# Substitutions in a minibinder against a DUF302 protein

The target is a DUF302 domain-containing protein from Pseudomonadota, and the sequence used may represent just one domain. The binder is a helical miniprotein of 91 residues.

Target sequence: MQRFLTILTAFLFLSGAAQALEPREGWVIHDTDKGFDALVEAVREAVKTAPIAIVTQASASDGARGQGITIPGNRIFGLYRNDYARRMLAASVAAGIEAPIRLYVTEDSDGTATLSYKTPTAVFTPYFDEGGDDLRALASELDDVFKTVAETAIAE

Starting binder: SLEEDAEEAEELIKSIALNGEEEKKEDFIETLKEYAEEDEDKAFGFVFGVLYDLFEEADKEGDDEAIFRLEQLSEAAFQVFLARSLEEALQ

Predicted structure:
Amino acid sequence: MQRFLTILTAFLFLSGAAQALEPREGWVIHDTDKGFDALVEAVREAVKTAPIAIVTQASASDGARGQGITIPGNRIFGLYRNDYARRMLAASVAAGIEAPIRLYVTEDSDGTATLSYKTPTAVFTPYFDEGGDDLRALASELDDVFKTVAETAIAE
Amino acid sequence: SLEEDAEEAEELIKSIALNGEEEKKEDFIETLKEYAEEDEDKAFGFVFGVLYDLFEEADKEGDDEAIFRLEQLSEAAFQVFLARSLEEALQ
């Protein structure tokens, strides 16, 4: 439905037309002007120079396309480094279920893409009683790594 | 040797991802375990470097079958390294 002069009436118009991720606690959400494929490439390039590696990827939209079904672009990237994992597991074995921590690229209804992630601190918070200051320090360090990757990816 | 394991791992990744030889997945996992036993940091960097390059090629070509197989190989490789990190943390 198109907005005309009725834009002045201020109502919940287009609530179903926007498919961007809603803000939520513990998440960083970057609504970008890049298209989906461009943002995926930007994430890969950003990680190439970061002190962390992509160890997993999955794409619901690629999987759907292989079955002849078109859905909006969707890709996750799992970020990991062996020494970070050893520090995490030494502090909390239970926290291991959270590895690898993921970056998320989603295509919005207007054809632009969003980069989002749960911060490492948010991800590890349930384990801080067990993992103590060692896990808090690791989470803080990873927060900076993820922030740098995300800001590099969206800057292009 | 490090060189032989690196070459074998790369050939197995390509054979599985690009040629669909999925029956070789157990051979890849075994080769990766041997490689990581020799030098874990080199095995990690090399294998995920190869996977990164093949992901870029498969995306550029729109090769959805290769992309899917690469996703599965990456997961399998990650599980090898996570298991090793867990063993070290519990010692």
């Amino acid at each position: 439905m198109q907005r005309f002069l009725t834009i002045l009436t201020a109502f919940l118009f287009l609530s179903g037309a926007a498919q961007a991720l809603e803000p939520r606690e513990g998440w960083v959400i970057h609504d970008t002007d890049k298209g989906f494929d461009a943002l995926v490439e930007a994430v890969r390039e950003a990680v190439k120079t970061a002190p962390i590696a992509i160890v997993t990827q999955a794409s619901a939209s690629d999987g759907a396309r292989g079955q002849g079904i078109t859905i909006p672009g969707n890709r996750i990237f799992g970020l990991y480094r062996n020494d970070y994992a050893r520090r995490m597991l030494a502090a909390s074995v239970a926290a291991g279920i959270e590895a690898p921590i993921r970056l998320y690229v989603t295509e919005d209804s207007d054809g632009t893409a969003t980069l989002s992630y749960k911060t490492p601190t948010a991800v590890f918070t349930p384990y801080f009683d067990e993992g103590g200051d060692d896990l808090r320090a690791l989470a803080s360090e990873l927060d900076d790594v993820f922030k740098t990757v995300a800001e590099t990816a969206i800057a292009e | 040797s490090l060189e032989e394991d690196a070459e074998e791992a790369e050939e197995l990744i390509k054979s599985i991802a690009l040629n669909g030889e999925e029956e070789k997945k157990e051979d890849f996992i075994e080769t990766l375990k041997e490689y990581a036993e020799e030098d874990e940091d080199k095995a990690f960097g090399f294998v995920f470097g190869v996977l990164y390059d093949l992901f870029e090629e498969a995306d550029k070509e729109g090769d959805d079958e290769a992309i899917f197989r690469l996703e599965q190989l990456s997961e399998a490789a990650f599980q090898v390294f996570l298991a090793r990190s867990l063993e070290e943390a519990l010692q």

The target's site includes strand residues Ala53 to Ala58, Arg75 and Tyr80, together with loop residues such as Pro100. Flanking helices contribute Arg44, Lys48, Asp62 and Arg65, as well as Asn82, Arg86 and Leu89. The starting binder meets this surface with its third helix (including positions 40 to 59) and its fourth (including 64 to 89).

All structures and effects described here are computed, and none has been confirmed by experiment. Each mutant is built on, and compared with, the best design so far, called the incumbent. Substitutions always refer to the binder.

## Glu71Asp/Glu88Asn

When Glu71Asp/Glu88Asn is introduced into the starting design, predicted binding is greatly weakened. Binder Glu71 lies against target Gln57 and Ala58 and hydrogen-bonds to the backbone of Ser59, whereas aspartate, one methylene shorter, only grazes Gln57. Asn88 gives up the salt bridge to target Arg86. Either loss could be responsible, and the starting design stays.

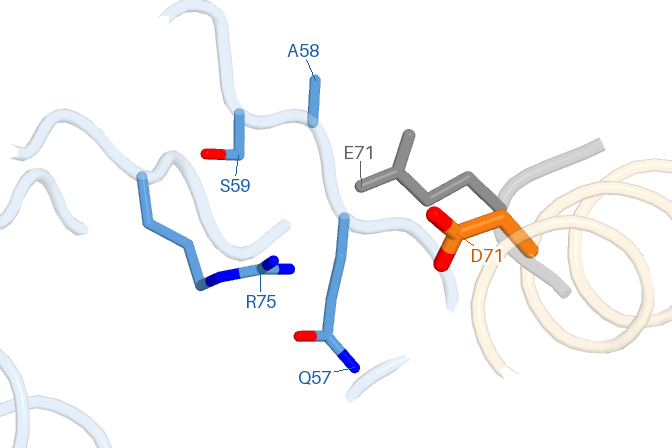
Glu71Asp beside target Gln57, Ala58, Ser59 and Arg75, with the old side chain gray, the new one orange and target residues blue. Throughout, dashed lines are the polar contacts of just the one model drawn; the discussion ignores those that don't recur across predictions.

## Glu40Val/Ser85Asp

Under Glu40Val/Ser85Asp, the modelled interface becomes stronger. Binder Ser85 only brushes the target, but Asp85 hydrogen-bonds to target Tyr80, rests against Asn82 and forms a salt bridge with Arg86. Val40 surrenders its predecessor's bridge to Arg86 and makes a backbone hydrogen bond to Asn82, while binder Asp41 engages both of those target residues. A carboxylate well placed between a hydroxyl and an arginine is a plausible source of the gain, although the substitutions are not separated. Both are carried forward in the new incumbent.

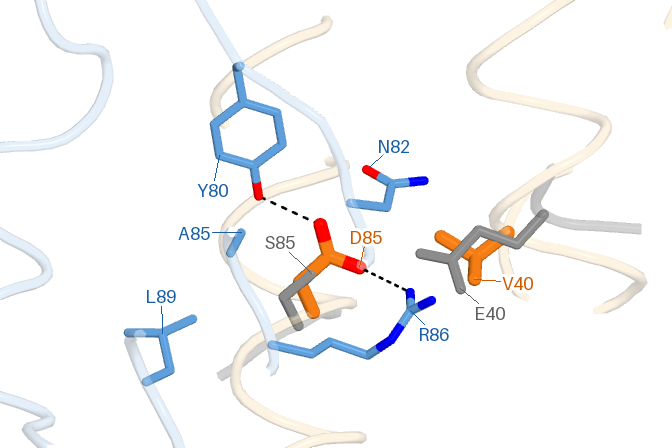
Ser85Asp and Glu40Val, with target Tyr80, Asn82, Ala85, Arg86 and Leu89.

## Asp64Leu/Glu88Gln

Asp64Leu/Glu88Gln is likely to be neutral for binding, relative to the incumbent. Leu64 trades a salt bridge with target Arg65 for nonpolar contact with Asp62 and Arg65. Gln88 still touches target Arg86, with a hydrogen bond replacing the ion pair. Neither charge appears essential when another interaction takes its place. The incumbent is retained.

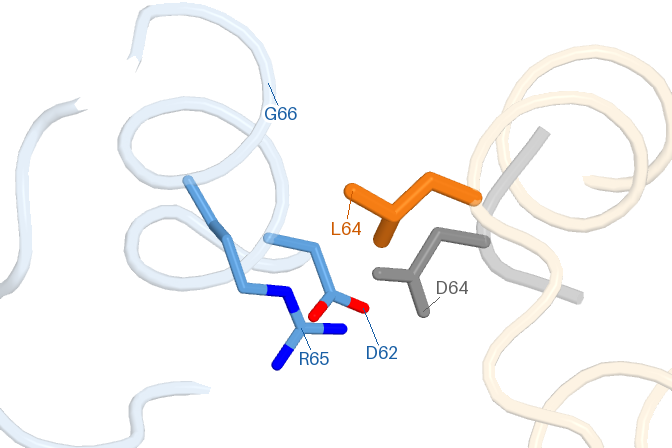
Asp64Leu near target Asp62, Arg65 and Gly66.

## Asp64Leu/Glu71Leu

Introducing Asp64Leu/Glu71Leu sharply lowers the binder's predicted affinity. In the incumbent, binder Glu71 forms a salt bridge with target Arg75, despite lying close to the acidic Asp62. Leu71 keeps the contact with target Gln57 but cannot pair with the arginine, and Leu64 only skims Arg65 and Gly66. Because Asp64Leu is tolerated in the previous mutant, position 71 is the likelier cause. Neither substitution is kept.

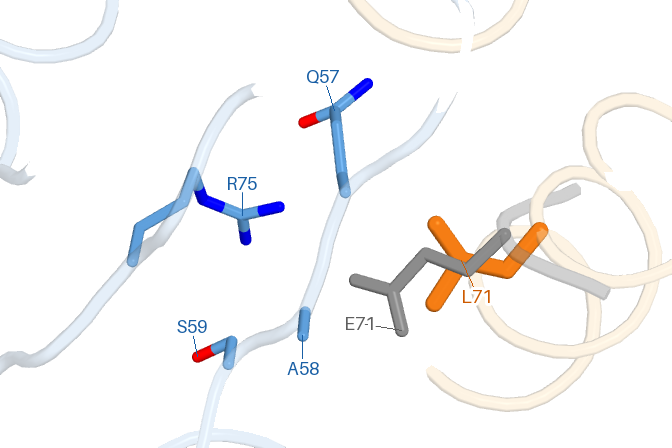
Glu71Leu among target Gln57, Ala58, Ser59 and Arg75.

## Glu71Lys/Phe78Val

Comparing Glu71Lys/Phe78Val with the incumbent, predicted binding favors the incumbent by a wide margin. The mutant cannot be placed reliably on the target, so only the old contacts can guide an explanation. Lysine would bring a positive charge toward target Arg75, and valine would fill much less of the surface that binder Phe78 covers across target Val55, Thr56, Tyr80, Ala99 and Pro100.

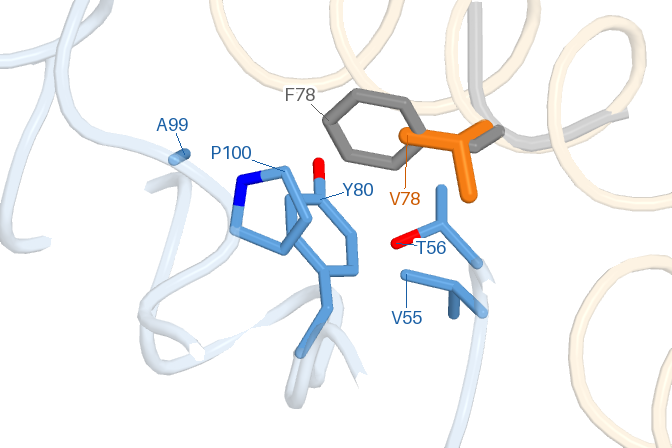
Phe78Val, laid onto the earlier design's pose, with target Val55, Thr56, Tyr80, Ala99 and Pro100.

## Ile67Val/Asp85Ser

On this prediction, Ile67Val/Asp85Ser would make binding weaker. The restored Ser85 hydrogen-bonds to target Tyr80 but lacks the salt bridge to Arg86 and the close fit against Asn82. Val67 loses only marginal contacts with target Asp62 and Arg75. This partial reversal supports the idea that Asp85 contributes through its charge, and the incumbent stands.

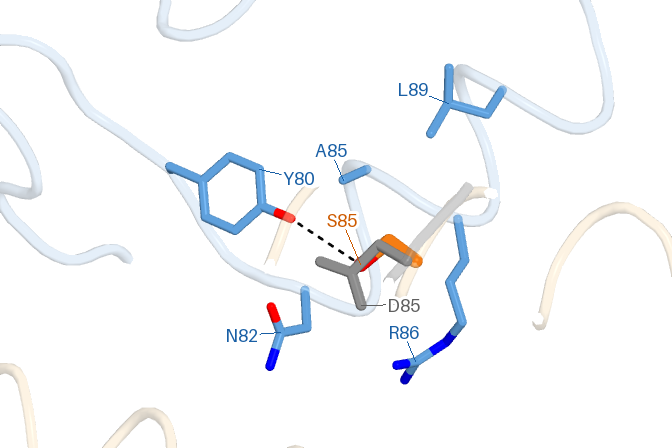
Asp85Ser beside target Tyr80, Asn82, Ala85, Arg86 and Leu89.

## Ser74Gly/Phe78Tyr

With Ser74Gly/Phe78Tyr introduced, computed binding is weakened. Tyr78 retains contact with target Val55, Tyr80 and Pro100 and hydrogen-bonds to the backbone of Ala99, but no longer lies against Thr56. Gly74 removes a side chain that only just reaches the target. The new hydroxyl may shift the ring unfavorably, or the flexible glycine may destabilize the helix. An added hydrogen bond is no guarantee of improvement, and the mutant is discarded.

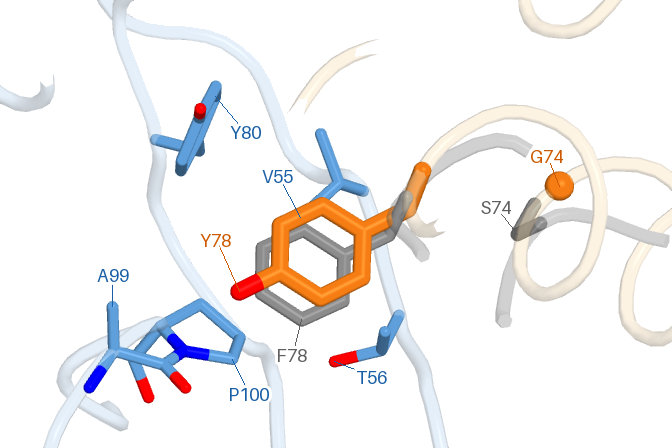
Phe78Tyr and Ser74Gly, with target Val55, Thr56, Tyr80, Ala99 and Pro100.

## Asp41Trp/Phe78Ile

Under Asp41Trp/Phe78Ile, the interface is expected to become much weaker, and the incumbent stays. No trustworthy arrangement of the complex emerges. Tryptophan puts a bulky ring where binder Asp41 interacts with target Asn82 and Arg86. Isoleucine is hydrophobic, but its branched shape may be a poor replacement for the flat ring of Phe78. The two effects cannot be told apart.

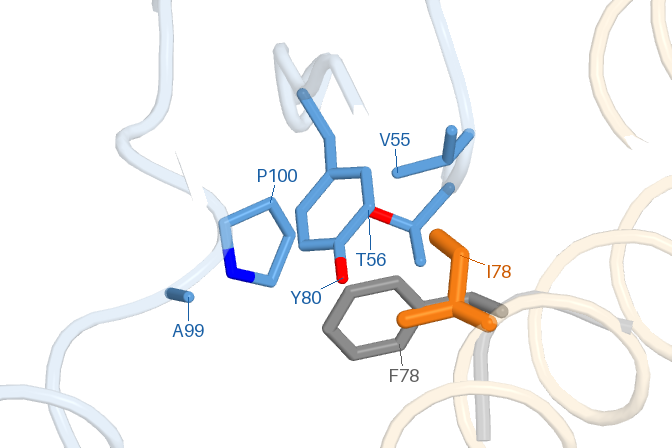
Phe78Ile, laid onto the earlier design's pose, with target Val55, Thr56, Tyr80, Ala99 and Pro100.

## Asp41Gln/Ile67His

Asp41Gln/Ile67His is predicted to be strongly detrimental to binding and is not adopted. Gln41 makes no lasting contact, forfeiting the hydrogen bond to target Asn82 and the bridge to Arg86. His67, like isoleucine, stays at the fringe of target Asp62 and Arg75, yet binder Glu71 loses its bridge to Arg75 and binder Phe78 leaves target Thr56. The cost may therefore arise partly beyond the substituted positions.

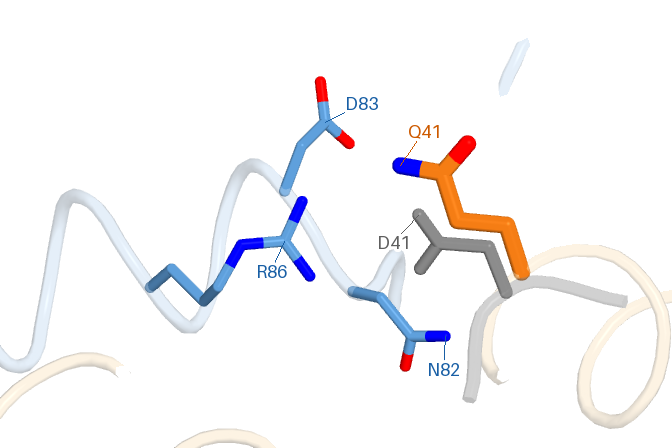
Asp41Gln near target Asn82, Asp83 and Arg86.

## Phe78Leu/Asp85Glu

Introducing Phe78Leu/Asp85Glu greatly lowers the computed affinity. Leu78 reaches target Val55, Tyr80 and Pro100 but misses Thr56 and Ala99. Glu85 keeps the bridge to target Arg86 and loses the hydrogen bond to Tyr80, while binder Val40 and Asp41 lose their polar links. Both substitutions preserve chemical class, so the result suggests that shape and length matter at one or both positions. The incumbent remains.

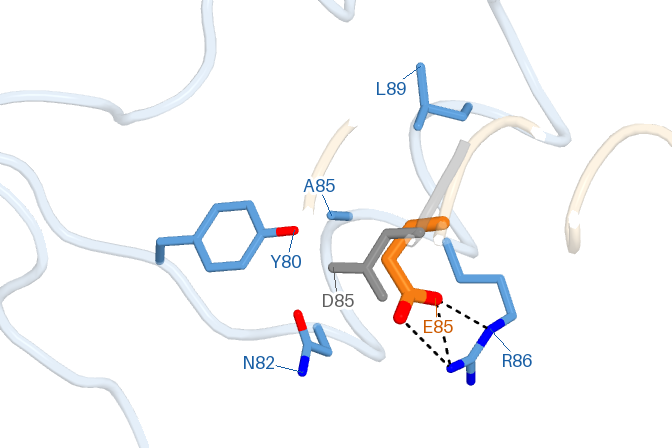
Asp85Glu with target Tyr80, Asn82, Ala85, Arg86 and Leu89.

## Asp64Lys/Ser74Arg

Between Asp64Lys/Ser74Arg and the incumbent, the predicted advantage in binding lies heavily with the incumbent. Lys64 disengages from target Arg65, as might be expected of like charges. Arg74 gains contact with target Val55, but binder Phe55 loses target Gln57 and binder Asp59 loses its bridge to target Arg44. Added positive charge probably suits this arginine-rich site poorly, and the bulk of Arg74 may also interfere.

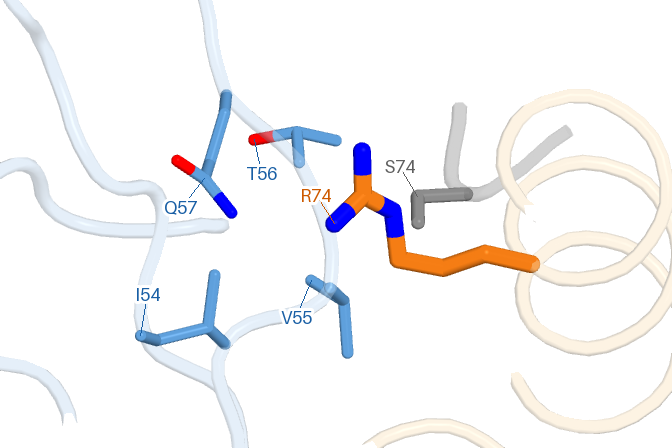
Ser74Arg beside target Ile54, Val55, Thr56 and Gln57.

## Tyr52Leu/Phe68Ala

On this prediction, Tyr52Leu/Phe68Ala would make binding stronger. Leu52 lies against target Arg44 and Lys48, as tyrosine does, and the long aliphatic stems of these basic residues can suit a leucine. Position 68 has no consistent target contact before or after. Binder Phe55 and Glu56 gain contact with target Arg44, while binder Val40 and Asp41 lose their links to target Asn82 and Arg86. The smaller side chains may let the third helix settle closer to Arg44, but the contacts do not clearly explain the gain. This mutant becomes the incumbent.

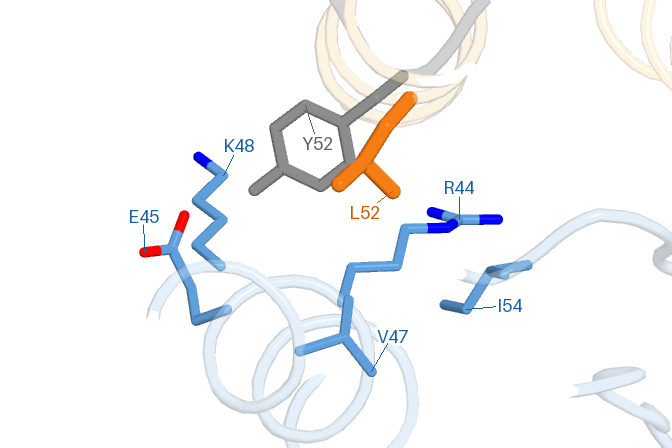
Tyr52Leu with target Arg44, Glu45, Val47, Lys48 and Ile54.

## Asp59Leu/Ala89Val

When Asp59Leu/Ala89Val is introduced into the new incumbent, modelled binding is weakened. Leu59 replaces a salt bridge to target Arg44 with simple packing. Val89 touches the same target residues as alanine, namely Arg86, Leu89 and Ala90, so its extra bulk finds no new partner. The lost ion pair or crowding at position 89 could account for the decline. Neither substitution is kept.

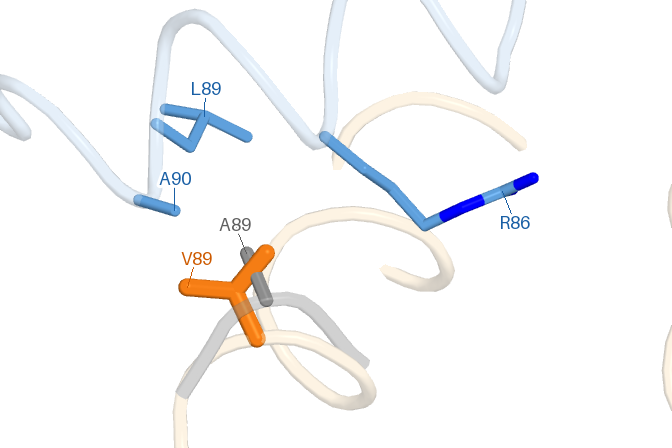
Ala89Val against target Arg86, Leu89 and Ala90.

## Phe81Tyr/Asp85Lys

Under Phe81Tyr/Asp85Lys, the predicted interface becomes far weaker, and the position of the binder is too uncertain to assign contacts. Binder Phe81 has only glancing contact with target Tyr80 and Asn82, whereas Asp85 pairs directly with target Arg86. Charge reversal at 85 is thus the more probable cause, though the tyrosine may contribute. The incumbent is unchanged.

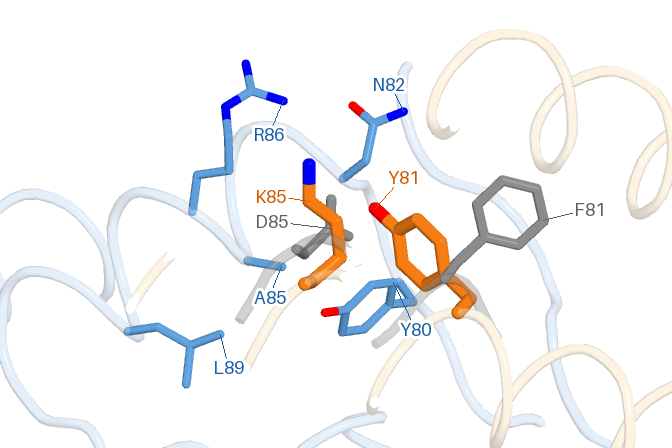
Asp85Lys and Phe81Tyr, with target Tyr80, Asn82, Ala85, Arg86 and Leu89.

## Ser74Asp/Ala89Asn

Ser74Asp/Ala89Asn is likely to be highly detrimental to binding and is set aside. Both new residues gain interactions: Asp74 presses against target Val55 and Thr56, and Asn89 hydrogen-bonds to the backbone of target Ala90. However, binder Leu82 loses contact with target Tyr80, and binder Glu88 no longer rests against target Arg86. Larger polar groups may be costly to bury here and may displace the fourth helix.

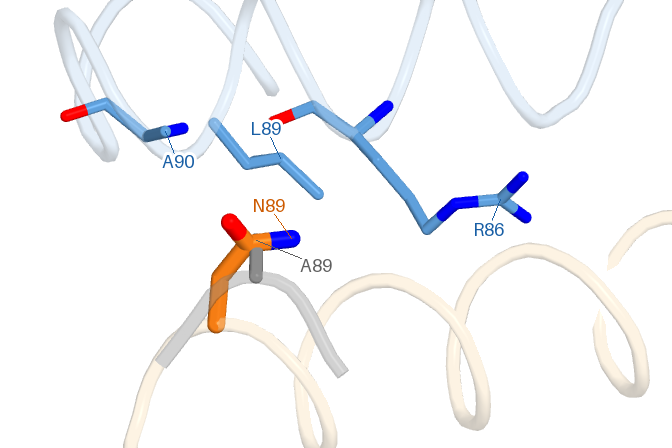
Ala89Asn against target Arg86, Leu89 and Ala90.

## Phe55Tyr/Glu71Gly

Introducing Phe55Tyr/Glu71Gly is expected to lower affinity severely. Tyr55 keeps contact with target Gln57 but loses Arg44. Gly71 has no side chain to reach target Gln57 or Arg75, and it may also loosen the helix. New salt bridges from binder Asp53 to target Lys48 and from binder Asp59 to target Arg75 do not compensate, so the incumbent stays.

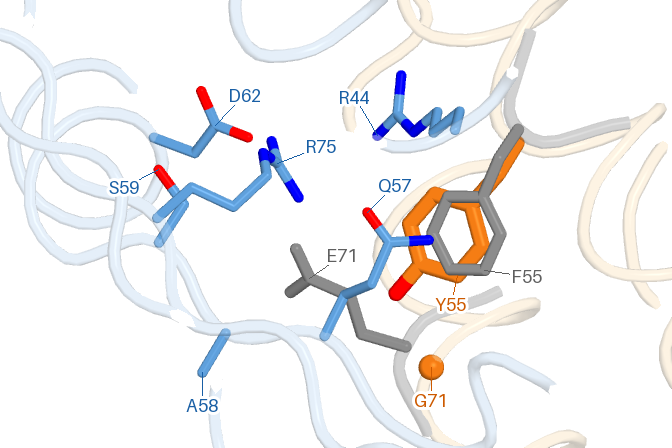
Phe55Tyr and Glu71Gly, with target Arg44, Gln57, Ala58, Ser59, Asp62 and Arg75.

## Phe81Trp/Leu86Tyr

Set against the incumbent, Phe81Trp/Leu86Tyr is at a large disadvantage in predicted binding. Trp81 spreads over target Ala53, Val55, Tyr80 and Asn82, while binder Phe44 loses its hold on Ala53, Val55 and Tyr80. The indole appears to compete for a surface that is already occupied. Tyr86 simply preserves the leucine's contact with target Leu89. The mutant is not retained.

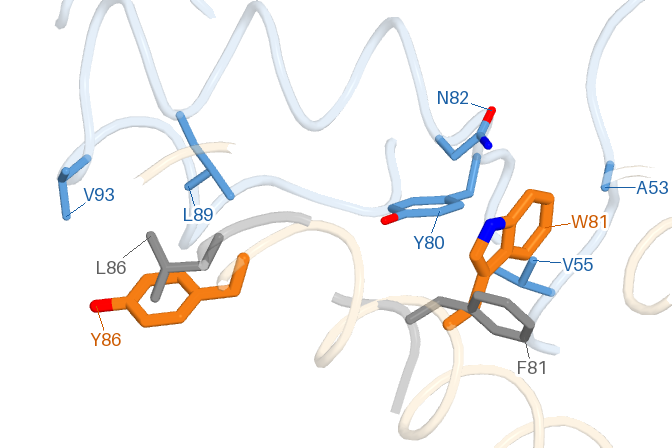
Phe81Trp and Leu86Tyr, with target Ala53, Val55, Tyr80, Asn82, Leu89 and Val93.

## The final design

The best design carries Glu40Val/Tyr52Leu/Phe68Ala/Ser85Asp. Its interface is modelled with confidence, and its predicted binding is far better than that of the starting design.

Final binder: SLEEDAEEAEELIKSIALNGEEEKKEDFIETLKEYAEEDVDKAFGFVFGVLLDLFEEADKEGDDEAIARLEQLSEAAFQVFLARDLEEALQ

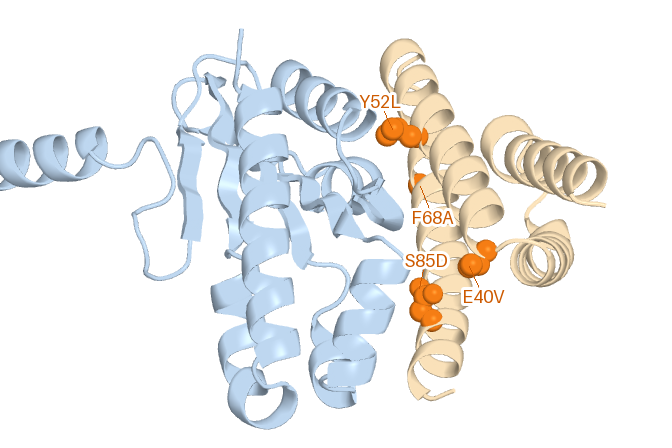
The final complex, with the target pale blue, the binder pale orange and side chains that differ from the start as orange spheres.

## What the target wants from a binder

The predictions favor an aromatic center, with binder Phe44, Phe48 and Phe78 covering target Val55 and its neighbors, and binder Leu82 against target Tyr80. Every mutant that replaces Phe78 fares worse. Binder Leu52 and Phe55 provide nonpolar contact beside target Arg44, and binder Leu86 and Ala89 do so beside target Leu89.

Around this center, the predictions favor carboxylates of the right length facing the target's arginines: binder Asp85 with Arg86 and Tyr80, binder Glu71 with Arg75, and probably binder Asp59 with Arg44. Binder positions 64 and 88 are more permissive, accepting leucine and glutamine together.

The changes to avoid are positive charge at binder positions 64, 71 or 85, any departure from a small side chain at 89 or from serine at 74, and a larger ring at 81 that competes with Phe44. Because every substitution is tested with a partner, these preferences are inferences, best supported where several mutants agree.